# Mutating a minibinder against a GNAT acetyltransferase

The surface this minibinder covers combines a helix bearing both hydrophobic and charged side chains, a glycine-rich loop, and a patch of aromatic and aliphatic residues. It belongs to a GNAT family acetyltransferase from Bacillaceae. All structures and binding effects here come from computation, not from experiment.

Target sequence: MDYQVRFLLKSDLLICSKTYTDVFNRPPWNDGWEREKAQERLADIFYQPKFVGIGAFTEEGTLIGFLLGYSEKWVKANHFYLNEMCVASAYQGRGIGSSLIDELETYCVDHNINSIYLLTAREGLTEAFYKKNGFNSNTGMVMLAKRLEANNQ

Starting binder, 67 residues: MSEEDYEKMMEKLKEVLETYEDDQEKMLEKLYEIAEEFDSEKVKEELEVLQEAYDNGEDNVVLILIR

Here is the predicted structure of the unmutated complex.
Amino acid sequence: MDYQVRFLLKSDLLICSKTYTDVFNRPPWNDGWEREKAQERLADIFYQPKFVGIGAFTEEGTLIGFLLGYSEKWVKANHFYLNEMCVASAYQGRGIGSSLIDELETYCVDHNINSIYLLTAREGLTEAFYKKNGFNSNTGMVMLAKRLEANNQ
Amino acid sequence: MSEEDYEKMMEKLKEVLETYEDDQEKMLEKLYEIAEEFDSEKVKEELEVLQEAYDNGEDNVVLILIR
């Protein structure tokens, strides 16, 4: 299967939302997204001031993977937050996930962005995929969270 | 798992993903060996998903785990 990688436009939101629900409603995630809710989730990213989206499309125009994120200003060079990564199709050959990351790296170099960061599952194949693609743990940082109780629990 | 074992396992996982990119049957075989070597429940659970997808005729199954 041949595919091309291109930057996403706001008009790609709907097809990304469809792909997102199709992928993440399957194992191992089984998220249970309704299409409209997934679209709202992705719209929050698409409308970030420095939004960048990159998608992989077949010759027939089918979206088979994408990443979404945005750049953030920093002291000298900017940083990129990779907010969502989604691959819809298993295809023999060059990995779609790595191709999307390669294009993002090219964009970052061209736009004075010197680092990409993300949050992902620890100790498994998801982490190994990103490390294979040049990501490393930042031992000077931690992710901290606080659960807030709902009124009715 | 110890930090040392975690790093060893991660290096082995990275190497298998790179080396067997074009041979999913061998890739899965090697990943199972690593999961057993390190007694990693996380990787074992992931492999069950990948194995089912592979048995159903999907290619490049590791992409299922990317998020």

Each variant is made from the running best and compared with it.

## Met10→Lys and Glu18→Tyr

Met10→Lys with Glu18→Tyr, in the binder's first helix, is predicted to strongly disfavor binding. Met10 originally rests against the target's Glu123, Glu127, Ala128 and Lys131, and Glu18 against its Lys132. The variant cannot be placed reliably, so its contacts are unknown. A charge at the packed methionine site may be costly, but so may the bulky tyrosine. Neither is kept.

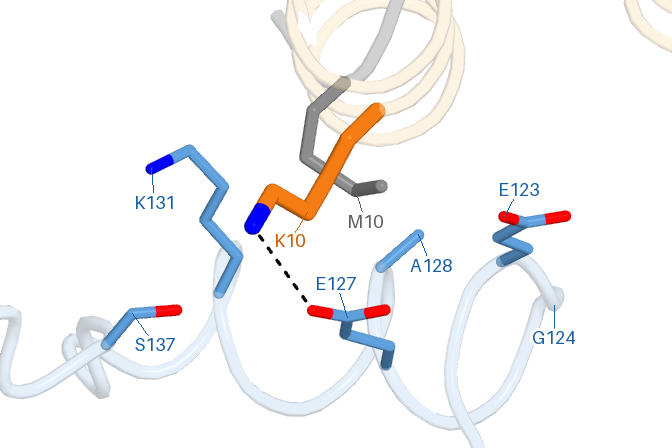
Met10→Lys near target Glu123, Glu127 and Lys131, with the old side chain gray, the new one orange and target residues blue. Dashes in these pictures mark polar contacts in a single prediction; the text counts only contacts that most of the models share.

## Leu17→Phe, Asp59→Glu and Arg67→Ile

The predicted verdict on Leu17→Phe, Asp59→Glu and Arg67→Ile is worsened binding. The binder's terminal Arg67 lies against target Phe24 and Trp29 and forms a salt bridge with Asp31. Isoleucine cannot pair with that charge and, in a shifted pose, meets target Leu82, Asn83 and Glu84. Binder Phe17 adds a contact with target Leu125, while Glu59 only grazes the surface. Losing the arginine is a plausible cause, and the starting design stays.

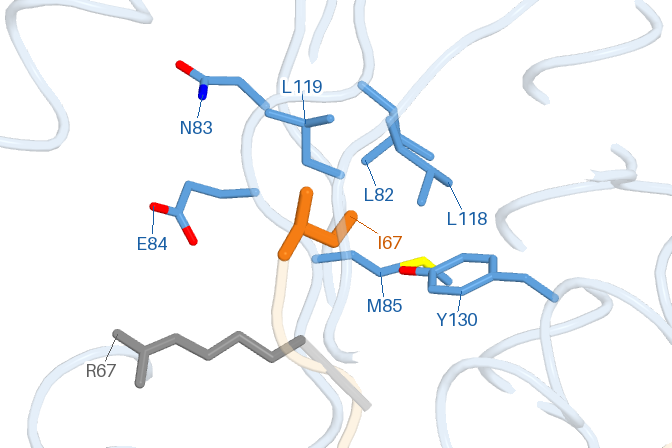
Arg67→Ile with target Leu82, Asn83, Glu84 and Tyr130.

## Asp59→Lys and Val62→Ile

The computed effect of Asp59→Lys with Val62→Ile on binding is favorable. In the binder's fourth helix, Val62 has no lasting contact, whereas isoleucine, one carbon larger, reaches target Leu125, as binder Leu47 now does too. Loop residue 59 gives up its packing against target Ala90, and binder Asp22 gains a salt bridge to target Arg94. Better burial of Leu125 may explain the gain. Both mutations carry forward.

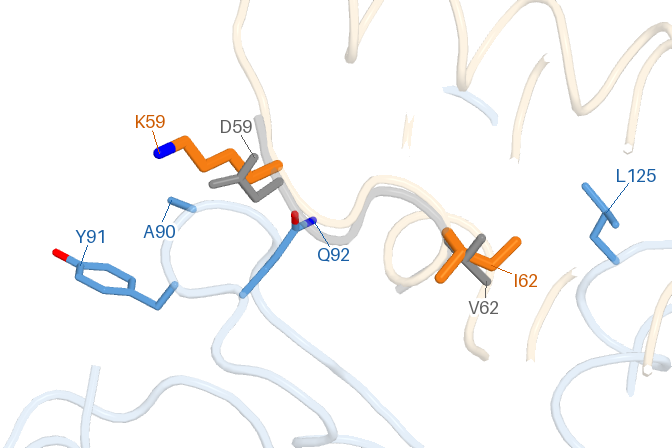
Asp59→Lys and Val62→Ile with target Ala90, Gln92 and Leu125.

## Glu25→Lys, Glu58→Val and Lys59→Asp

Carrying Glu25→Lys, Glu58→Val and Lys59→Asp, the binder is predicted to roughly match the running best. Binder position 58 loses a hydrogen bond to target Ser89, position 59 still only brushes target Gln92, and position 25 stays out of contact. That hydrogen bond appears dispensable. The running best is unchanged.

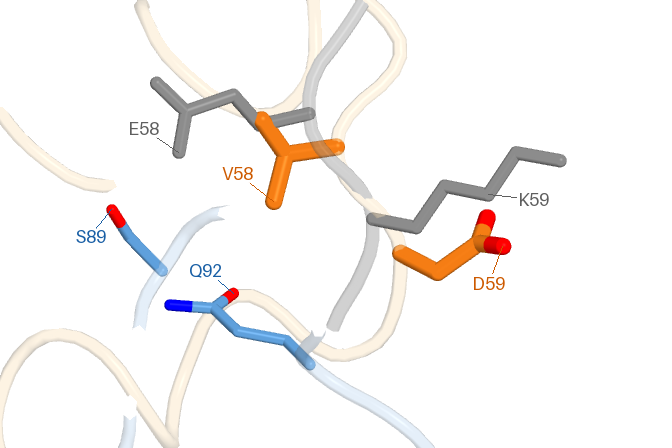
Lys59→Asp and Glu58→Val with target Ser89 and Gln92.

## Lys42→Met and Glu46→Tyr

Introducing Lys42→Met and Glu46→Tyr into the third helix is expected to lower binding sharply. Binder Lys42 is peripheral, but Glu46 sits against target Gly124 and Leu125 and hydrogen-bonds to the latter's backbone. An aromatic ring may not fit there, though no dependable pose emerges to confirm this. Both are dropped.

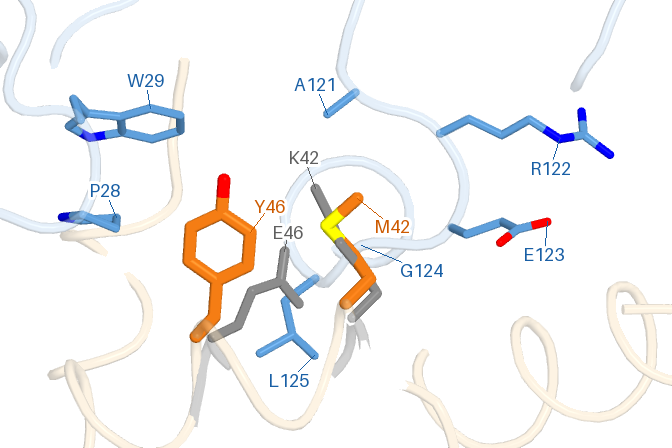
Glu46→Tyr and Lys42→Met with target Glu123, Gly124 and Leu125.

## Lys14→Arg and Leu17→Ser

Lys14→Arg with Leu17→Ser, in the first helix, strongly disfavors modelled binding. Arginine keeps the contact with target Lys132 but loses Lys131, which also loses its hydrogen bond to binder Tyr6. Small, polar serine no longer reaches target Ala128. The helices probably pack less well together, and the pair is discarded.

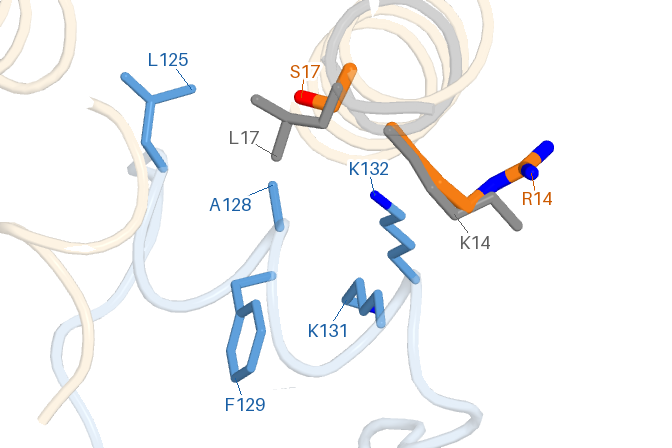
Lys14→Arg and Leu17→Ser with target Ala128, Lys131 and Lys132.

## Glu25→Lys, Lys42→Ile and Leu63→Asp

For Glu25→Lys, Lys42→Ile and Leu63→Asp, the computed verdict is improved binding. In the fourth helix, Asp63 retains leucine's contact with target Val87 and adds a hydrogen bond to the backbone of target Ile96. Carboxylates are good partners for exposed backbone NH groups, which may be the attraction here. Binder Ile42 also settles against target Glu123, while Lys25 makes no stable contact. Although the links to target Arg94 and Ser89 disappear, all three mutations join the running best.

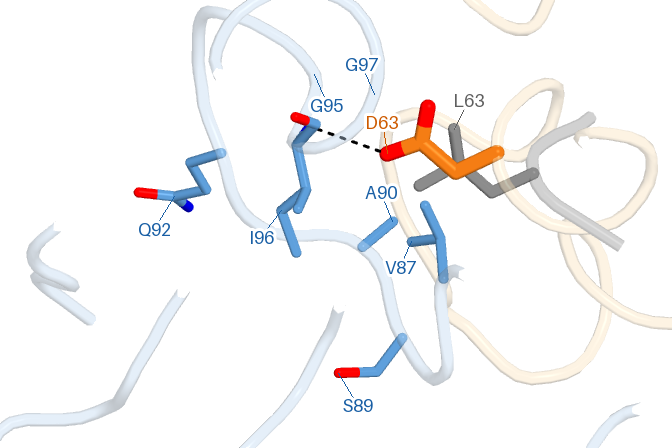
Leu63→Asp with target Val87, Gly95, Ile96 and Gly97.

## Val16→Ala and Asn60→Asp

The predicted effect of Val16→Ala with Asn60→Asp is about neutral. Binder position 16 is off the interface either way. Loop residue 60 trades hydrogen bonds to the target backbone at Tyr91 and Gly93 for one at Gly95, apparently an even exchange. Neither is retained.

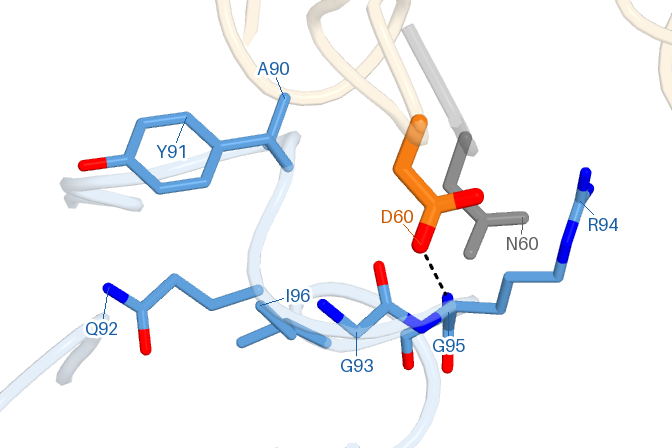
Asn60→Asp with target Tyr91, Gly93, Arg94 and Gly95.

## Ile42→Lys and Arg67→Leu

With Ile42→Lys and Arg67→Leu, the binder's modelled interaction is far weaker than that of the running best. Leucine still touches target Phe24 and Trp29, but the salt bridge to Asp31 and the backbone hydrogen bond to Thr120 are gone. Hydrophobic contact alone seems insufficient here, although binder residue 42 also moves from target Glu123 to Gly124. The running best stands.

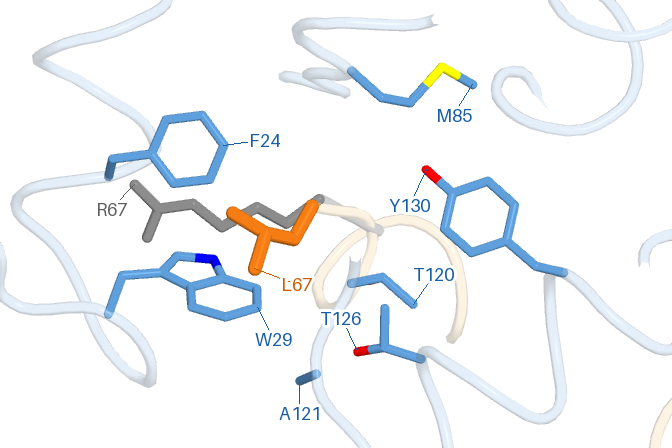
Arg67→Leu with target Phe24, Trp29, Thr120 and Tyr130.

## Val16→Ala, Lys30→Glu and Ile64→Val

Introducing Val16→Ala, Lys30→Glu and Ile64→Val is expected to leave binding essentially intact. Binder positions 16 and 30 have no persistent target contact, and position 64 only skims target Trp29 after shortening, so little seems to be at stake. None is carried forward.

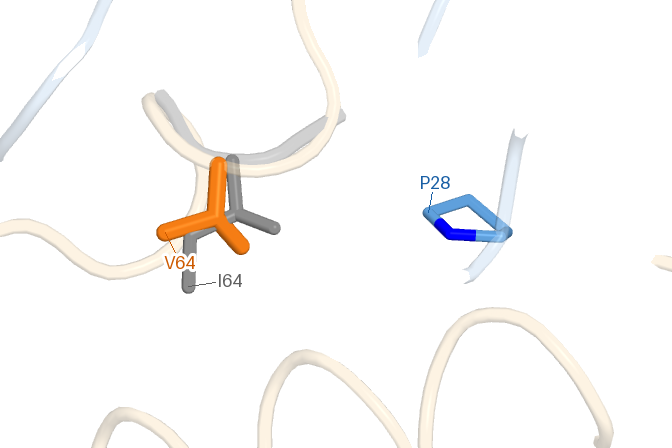
Ile64→Val beside target Pro28.

## Asn60→Asp and Ile62→Leu

Asn60→Asp with Ile62→Leu, within the binding region, has little influence on predicted binding. Binder Asp60 shifts its hydrogen bonds to the backbone of target Arg94 and Gly95. Position 62 switches from target Leu125 to Phe129, perhaps replacing one hydrophobic contact with an equivalent one. The running best stays.

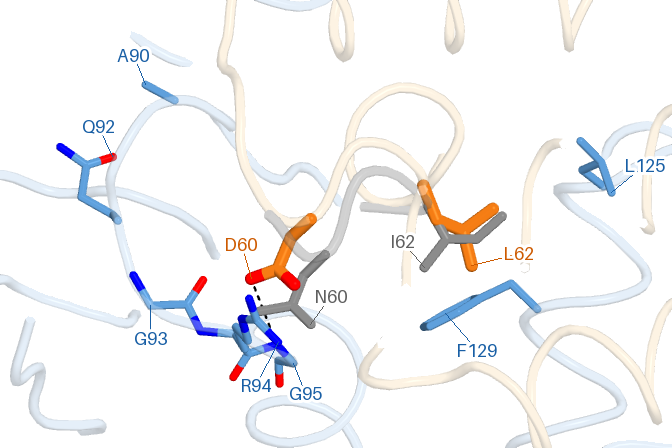
Asn60→Asp and Ile62→Leu with target Arg94, Gly95, Leu125 and Phe129.

## Glu58→Val and Ile64→Val

The modelled verdict on Glu58→Val with Ile64→Val is improved binding. Where Glu58 has no stable partner, valine nestles against target Ala90 and Tyr91, while Val64 remains marginal. Binder Ile62 gains target Phe129 and Asp63 adds a hydrogen bond to the backbone of target Gly97, though binder Leu65 and Arg67 each lose a contact.

Both mutations appear earlier in neutral variants, including one where Val58 finds no partner, so the benefit probably depends on the surrounding residues. Both are kept.

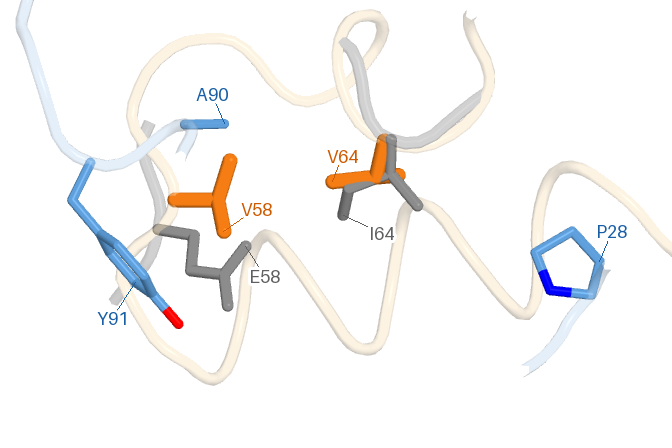
Ile64→Val and Glu58→Val with target Pro28, Ala90 and Tyr91.

## Leu47→Ser and Ile62→Val

The computed effect of Leu47→Ser with Ile62→Val is severely detrimental. Both original side chains press on target Leu125. Serine, in the third helix, hardly reaches it, valine retains only target Phe129, and binder Val43 lets go of Leu125 too. The likely cost is an opened hydrophobic pocket, and neither mutation is adopted.

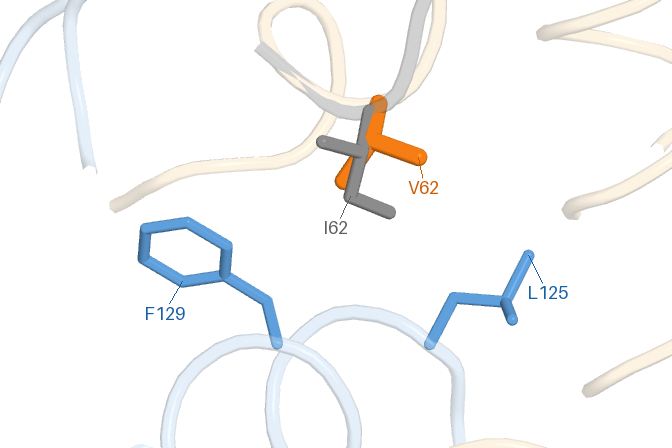
Ile62→Val with target Leu125 and Phe129.

## Met10→Asn, Ser40→Asn and Val64→Trp

Carrying Met10→Asn, Ser40→Asn and Val64→Trp, the binder is predicted to bind far more weakly than the running best. No reliable pose results. Binder positions 40 and 64 previously only graze the target, so a second polar replacement of well-packed Met10 is suspect, but tryptophan could also clash. All three are dropped.

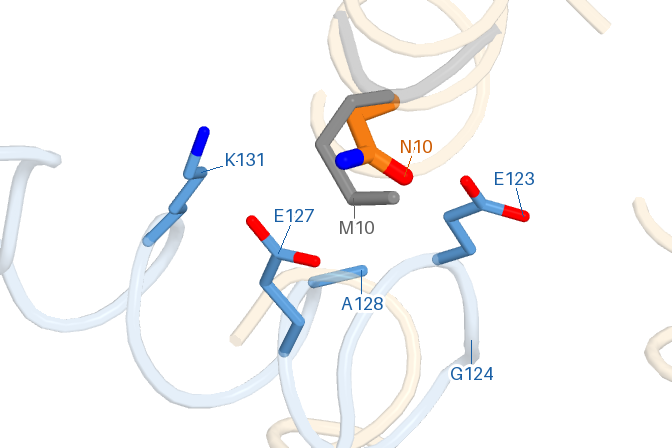
Met10→Asn, overlaid on the earlier design's pose, with target Glu123, Glu127, Ala128 and Lys131.

## Leu13→Gln and Arg67→Ile

Introducing Leu13→Gln and Arg67→Ile is expected to lower binding greatly. Leu13, in the first helix, covers target Leu125 and Ala128, a nonpolar spot that probably suits glutamine poorly. Isoleucine again removes the charge that pairs with target Asp31. Without a trustworthy pose, the new contacts are unknown. The variant is set aside.

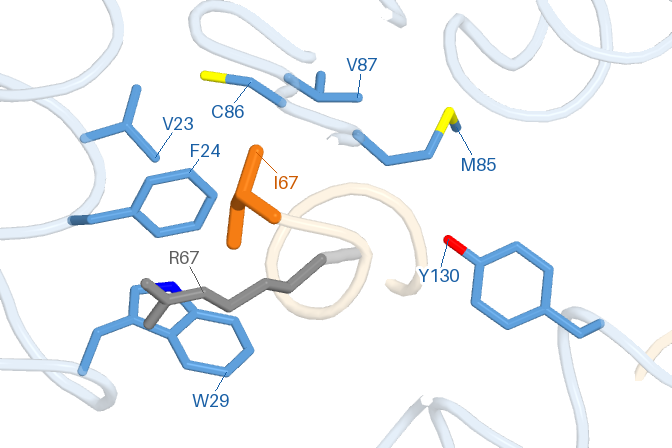
Arg67→Ile, overlaid on the earlier design's pose, with target Phe24, Trp29 and Tyr130.

## Lys14→Tyr, Ile42→Val and Asp63→Glu

Together, Lys14→Tyr, Ile42→Val and Asp63→Glu strongly disfavor predicted binding. Binder positions 14 and 42 keep their partners. The longer Glu63, however, leaves target Val87, Ile96 and Gly97 and bonds to the backbone of Gly93, Arg94 and Gly95. This suggests that reach matters as well as charge, though lost contacts from binder Tyr6, Leu13 and Glu18 may contribute. None is kept.

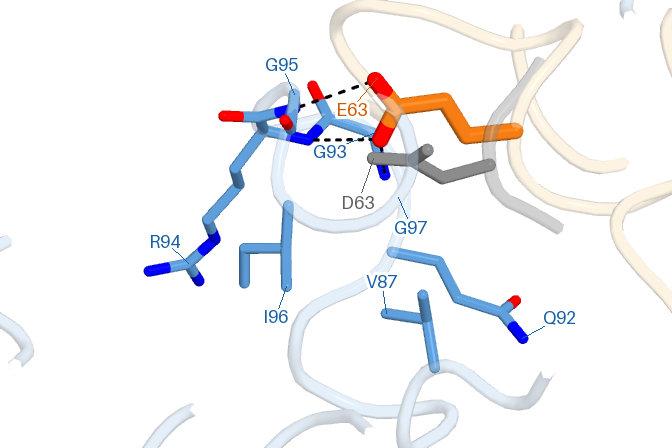
Asp63→Glu with target Val87, Gly93, Gly95, Ile96 and Gly97.

## The best design and what the target wants

The overall best carries Glu25→Lys, Lys42→Ile, Glu58→Val, Asp59→Lys, Val62→Ile, Leu63→Asp and Ile64→Val. It is predicted to be far better than the start, with a confidently modelled interface.

Final sequence: MSEEDYEKMMEKLKEVLETYEDDQKKMLEKLYEIAEEFDSEIVKEELEVLQEAYDNGVKNVIDVLIR

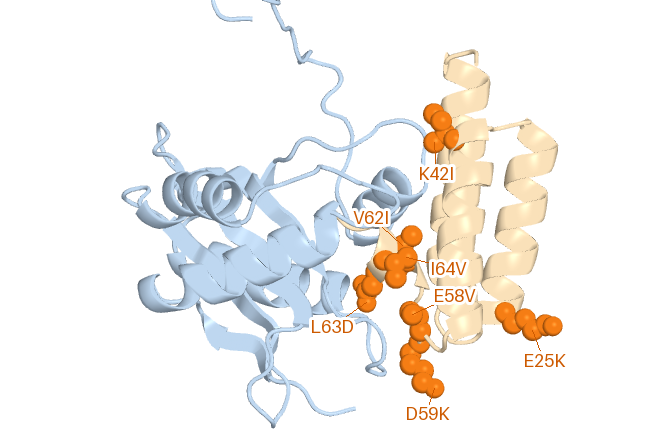
The final complex, with the target pale blue, the binder pale orange and side chains that differ from the start as orange spheres.

Because every variant combines mutations, lessons about single positions are inferences. The predictions favor a hydrophobic enclosure for target Leu125, including binder Leu13, Leu47 and Ile62, with leucine tolerated at 62. Alongside it, they favor Met10 and Leu17 against target Ala128, and, in the final setting, Val58 against target Ala90 and Tyr91.

They also favor three polar anchors on the binder: Glu46 at the backbone of target Leu125, a short Asp63 at the backbone of target Ile96 and Gly97, and Arg67 combining aromatic packing with a salt bridge to target Asp31. Binder positions 16, 25 and 30 appear tolerant, and 60 accepts asparagine or aspartate.

The changes to avoid, by these predictions, are polar side chains at binder positions 10, 13, 17 and 47, large aromatics at 46 and 64, a longer acid at 63, and an aliphatic replacement for Arg67.